# A nanobody against a DUF4298 domain protein

The target is a DUF4298 domain-containing protein from Chloroflexota. Its binding site is helical, with the hydrophobic side chains of tryptophan, leucine, isoleucine and phenylalanine set among acidic residues, and a pair of arginines at one end.

Target sequence: MLKVQIKEEYADILDPLQESVDEALHRYALEKVQTRILELEQRAQDWEERYGCSYDLFAYRTATDEEYVKQLDASAATQQWEGDLISWEFDTEALREWRRHLQKLLIK

Starting nanobody: QVQLQESGGGLVQPGGSLRLSCAASGTILSLHANGWYRQAPGKERELVASITSKGRTLYAESVEGRFTISRDNVKNTLYLQMNSLKPEDTAMYYCRDYRSDSWGQGTQVTVSS

Residues are numbered sequentially along each chain, not by an antibody scheme. All structures and binding effects described here are computed, not measured.

At the start, the binder's A33, T52 and S53 gather around target E82, while its S50 and L58 rest on target I86. Binder Y37, L47 and A60 cover target E89 and F90 between them. Salt bridges join binder R96 to target E89, binder R99 to target E66, and binder E44 to the target's own R96 and R100. Each design is compared with the parent sequence, the best one so far.

## S53R and R56E

With S53R and R56E applied in CDR2, binding is predicted to be enhanced. The binder's S53 forms hydrogen bonds with target E82. Arginine keeps the backbone bond, packs against E82 and adds salt bridges to both E82 and target D73. Binder R56 only grazes target Q80 and G83, and its replacement makes no lasting contact. A long cation between two carboxylates is the likelier source of the gain, although the changes are not tested separately. Both enter the parent sequence.

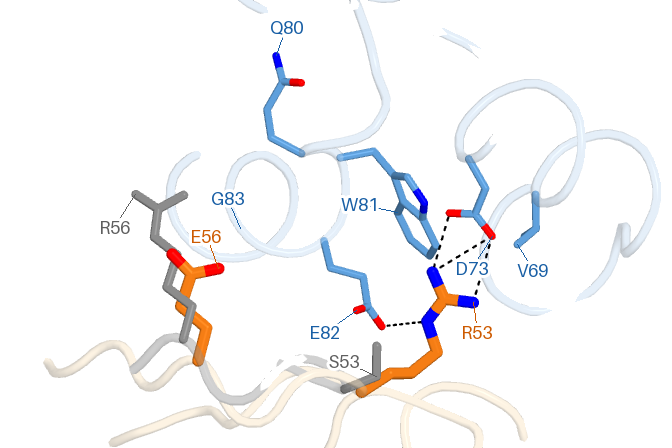
S53R and R56E near target D73, Q80, E82 and G83, with old side chains gray, new ones orange and target residues blue. Here and below, any dashes link polar atoms that lie close in one sampled model; the description keeps to bonds found in a majority of the models.

## R99E

Set against the parent sequence, the R99E design is predicted to bind less well. In CDR3, R99 lies against target A63 and E66, hydrogen bonding to the backbone of the first and forming a salt bridge with the second. Glutamate merely brushes A63, and binder A33 loses its backbone bond to target E82. Placing a negative charge near E66 plausibly contributes, and the change is dropped.

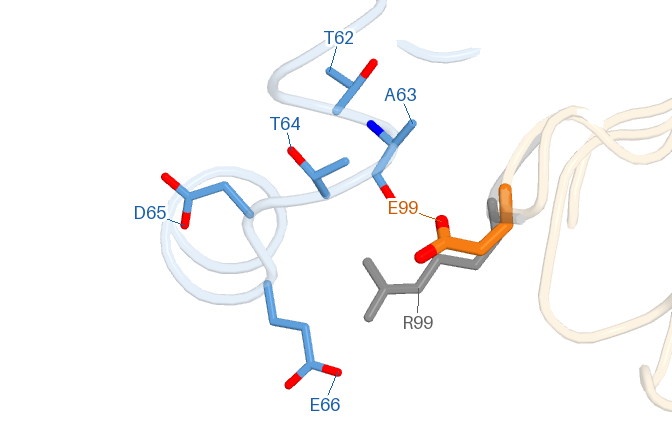
R99E beside target T62, A63, D65 and E66.

## Y98P

If the binder acquires Y98P, the complex is expected to be far less stable. This CDR3 tyrosine has only glancing contact with target A63, L85, I86 and E89, yet the proline design has no reliable binding pose. Proline restricts the backbone and removes an amide hydrogen, so it may distort the loop. The parent sequence stands.

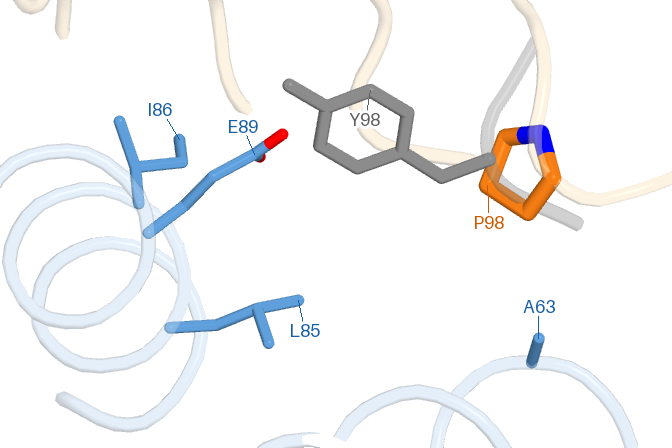
Y98P laid onto the parent's pose, near target A63, L85, I86 and E89.

## R99V

R99V is predicted to disfavor complex formation strongly. Valine is too short and nonpolar to reproduce arginine's bonds with target A63 and E66, and the binder can no longer be placed with confidence. Those lost contacts may not explain so large an effect, and arginine stays.

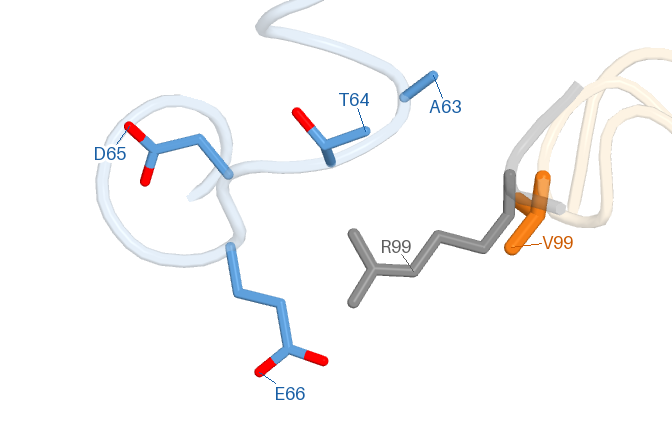
R99V near target A63, T64, D65 and E66.

## S50E and R99N

Introduce S50E and R99N, and the prediction is a steep decline in binding. In the parent, the small S50 of CDR2 sits against target I86, an awkward neighbor for a carboxylate. Asparagine at binder position 99 lacks the charge that pairs with target E66. No dependable pose emerges to show which matters more, and neither change is kept.

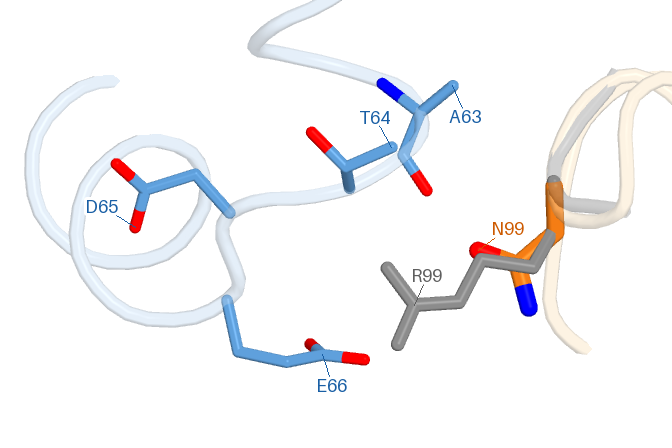
R99N laid onto the parent's pose, near target A63, T64, D65 and E66.

## R53Y and Y59N

With R53Y and Y59N applied in CDR2, predicted binding is greatly reduced, and the binder's placement becomes uncertain. Tyrosine cannot replace R53's salt bridges to target D73 and E82, whereas binder Y59 only skims target F90. The lost charge is the more obvious suspect, but this pair cannot establish that. Both changes are discarded.

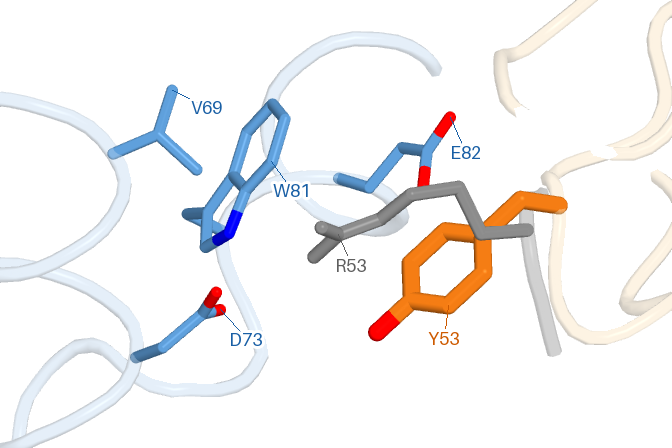
R53Y near target V69, D73, W81 and E82.

## Y59N and Y98L

The design carrying Y59N and Y98L is judged far worse in modelled binding, with no trustworthy pose. Both tyrosines lie at the margin of contact, Y59 by target F90 and Y98 by target L85, I86 and E89. Such light contacts do not explain the result. The rings may support the binder's own loops, and both remain for now.

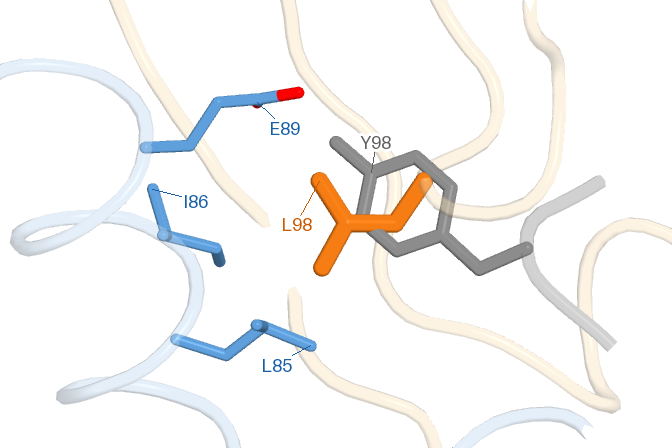
Y98L beside target L85, I86 and E89.

## L58Y

Once the binder acquires L58Y, the complex is expected to be more stable. Leucine at this CDR2 position packs against target I86. Tyrosine keeps that contact and extends over target G83. Because glycine has no side chain, it leaves an open patch of helix that a flat ring can plausibly cover. L58Y joins the parent sequence.

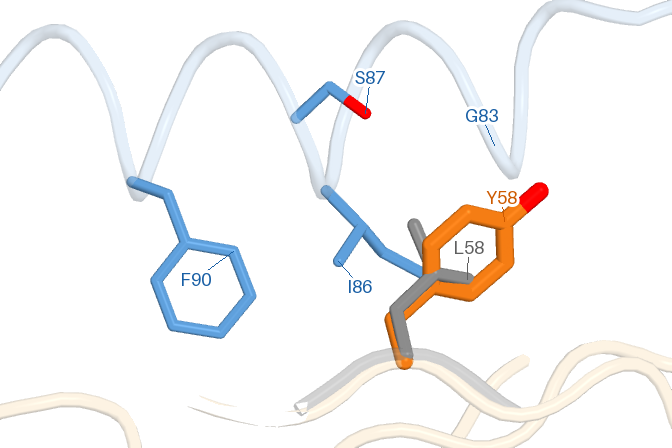
L58Y near target G83, I86, S87 and F90.

## Y58N

Y58N is predicted to work heavily against complex formation. The ring spanning target G83 and I86 gives way to a short polar amide, and no convincing pose remains. Since both leucine and tyrosine hold a pose, this position seems to need a substantial packing surface. Tyrosine is retained.

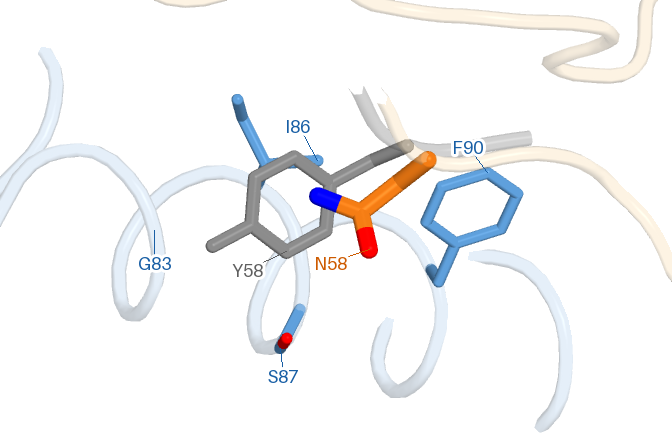
Y58N near target G83, I86, S87 and F90.

## S50W

Introduce S50W, and modelled binding falls sharply. Tryptophan packs on target I86 just as serine does. Elsewhere, binder Y98 settles against target A63, while binder A33 loses its backbone bond to target E82. These rearrangements suggest that the large ring crowds a space suited to a small residue, so serine stays.

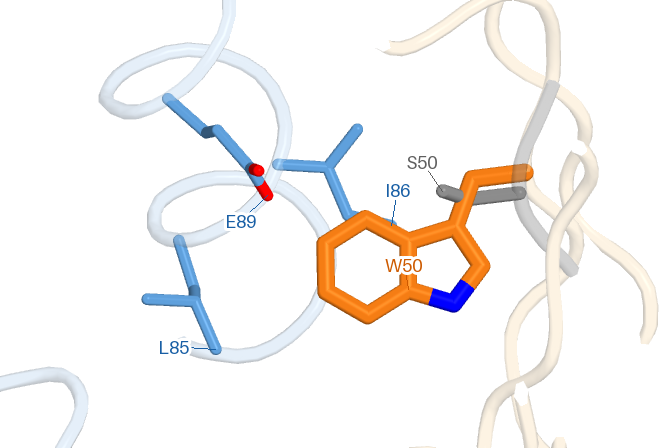
S50W beside target L85, I86 and E89.

## T52R and Y59W

With T52R and Y59W applied in CDR2, binding is predicted to be much weaker. Binder T52 packs against target E82, and Y59 is at the fringe of target F90. Arginine might seem a natural partner for E82, but a complementary charge helps only if the side chain fits. The design lacks a reliable pose, either enlargement could be responsible, and neither is adopted.

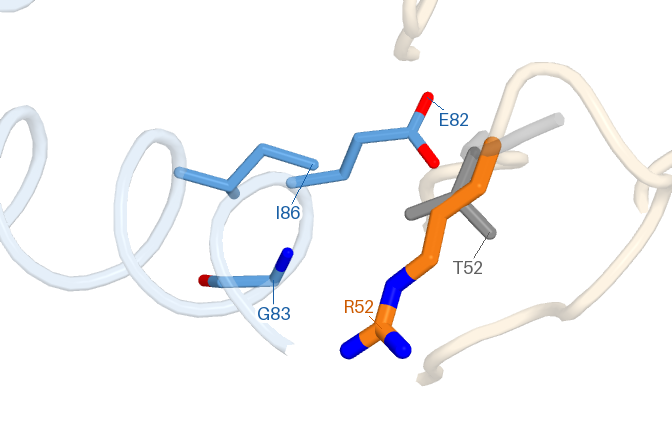
T52R near target E82, G83 and I86.

## T52H

Compared with the parent sequence, the T52H design is predicted to bind far less well, and its pose is unresolved. Here the change at position 52 stands alone. An imidazole ring probably does not fit where the compact threonine meets target E82, so threonine is kept.

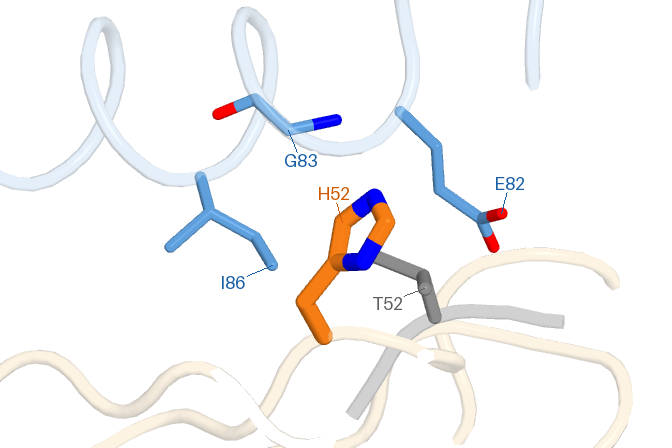
T52H near target E82, G83 and I86.

## S50Y and E56D

If the binder acquires S50Y and E56D, the complex is expected to be much less stable. Tyrosine reaches target G83 as well as I86, while aspartate gives up E56's faint contact with target Q80. The pose shifts, bringing binder H32 onto target W81 and binder Y98 onto I86. In exchange, binder A33 loses its backbone bond to target E82, and binder Y37 loses its hold on target E89. As with S50W, bulk at position 50 may displace the binder, although E56D is not isolated. Both changes are dropped.

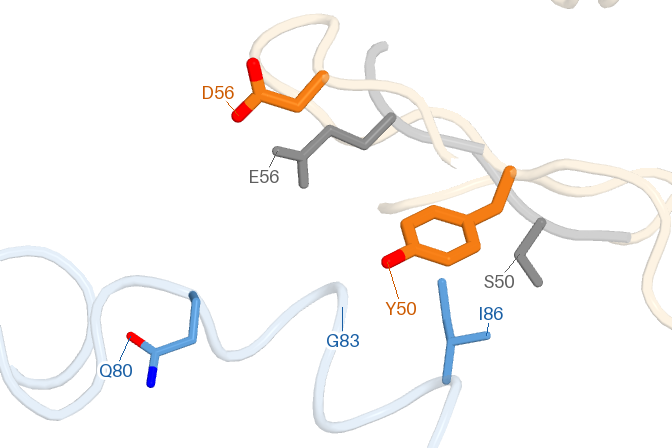
S50Y and E56D near target Q80, G83 and I86.

## Y58H and R96H

Y58H and R96H together are predicted to disfavor complex formation. Histidine at binder position 58 still covers target G83 and I86, but with a smaller, more polar ring. The binder's R96, in CDR3, is only loosely in touch with target E89 in this parent, and histidine there makes no consistent contact. Poorer packing, lost charge or both could account for the decline. The parent sequence is unchanged.

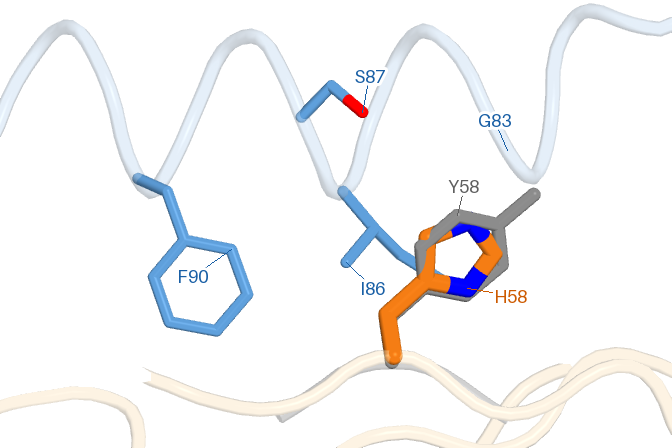
Y58H near target G83, I86, S87 and F90.

## A33L

Introduce A33L, and predicted binding stays about the same. This CDR1 residue trades a backbone hydrogen bond with target E82 for packing against target I86. The two may roughly cancel, which suggests that the hydrogen bond is not indispensable. With no clear gain, alanine remains.

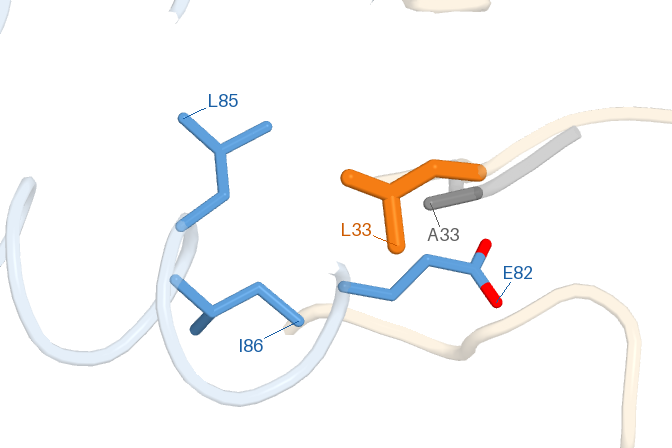
A33L beside target E82, L85 and I86.

## Y98R

With Y98R applied, binding is predicted to improve. Where tyrosine only brushes the surface, arginine packs along target L85 and forms a salt bridge with target E89. Binder H32 also gains packing against target T62 and W81, plus a hydrogen bond to the T62 backbone. Arginine seems to suit this mixed patch by offering both a hydrocarbon stem and a charged tip, a combination that proline and leucine lack. Y98R enters the parent sequence.

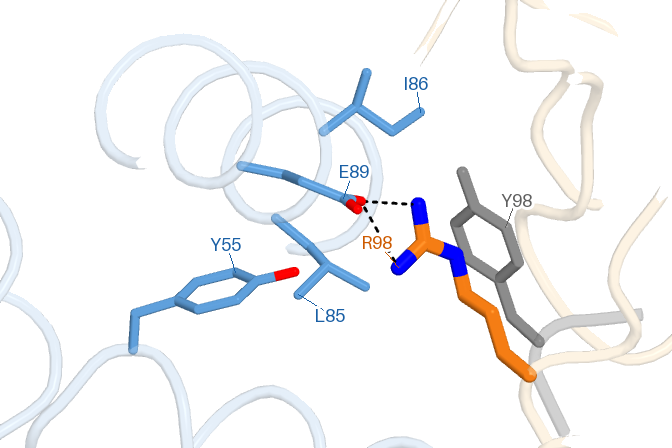
Y98R near target Y55, L85, I86 and E89.

## Y59G and R99I

The design with Y59G and R99I is judged about equivalent to its parent in modelled binding. Position 59 stays at the edge of target F90. Binder R99 by now only grazes target A63 and E66, and isoleucine just skims A63. Binder H32 gains a hydrogen bond to target T62, while binder E44 loses its salt bridge and packing with target R100.

The contrast with R99V may reflect the different parent, in which R99 contributes little contact. Neither change is carried forward.

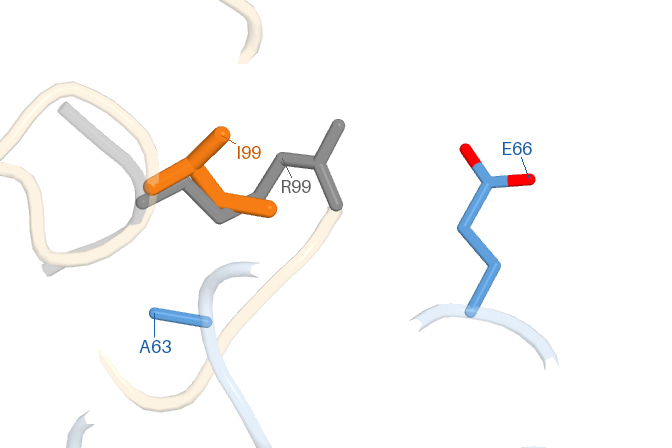
R99I near target A63 and E66.

## T52S

If the binder acquires T52S, the complex is expected to be less stable. Serine still packs against target E82, but binder H32 loses its contacts with target T62 and W81. Threonine's extra methyl group may help hold the neighboring loops in place. With histidine too large and serine apparently too small, threonine stays.

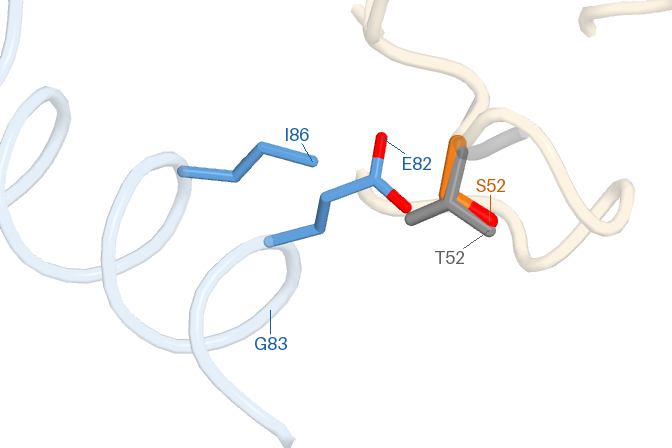
T52S near target E82, G83 and I86.

## The final design

The best design carries S53R, R56E, L58Y and Y98R. It is predicted to bind far better than the starting nanobody, and its modelled interface is confident.

Final sequence: QVQLQESGGGLVQPGGSLRLSCAASGTILSLHANGWYRQAPGKERELVASITRKGETYYAESVEGRFTISRDNVKNTLYLQMNSLKPEDTAMYYCRDRRSDSWGQGTQVTVSS

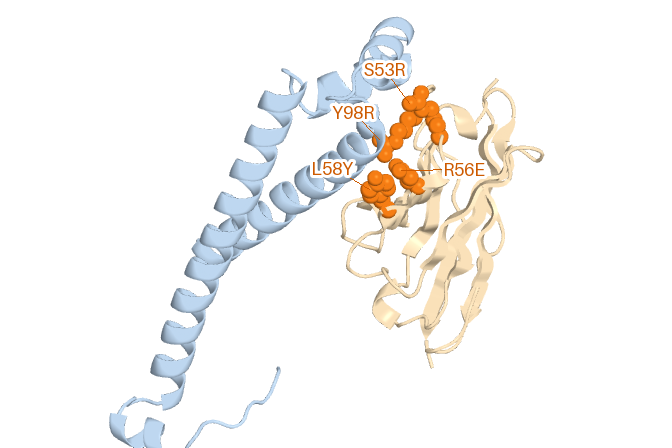
The whole final complex, with the target pale blue, the binder pale orange and side chains that differ from the start as orange spheres.

## What this target wants from a binder

The predictions favor positive charge that can reach the target's carboxylates: binder R53 for target D73 and E82, and binder R96 and R98 for target E89. They also favor a broad aromatic ring at binder position 58, over target G83 and I86. Between these anchors, close fit appears to matter, with a small serine at position 50 and threonine at 52.

Binder H32 completes the modelled interface at target T62, A63 and W81. In the framework, Y37, L47 and A60 cover target E89 and F90, and E44 pairs with the target's R96 and R100, though none of these binder residues is varied here. Position 33 tolerates leucine, and positions 59 and 99 accept glycine and isoleucine together once R98 is present.

The predictions argue against bulky residues at binder positions 50 and 52, a short polar residue at 58, proline at 98, and glutamate or valine at 99. They favor new contacts that leave the existing hold on target E82, I86 and E89 in place.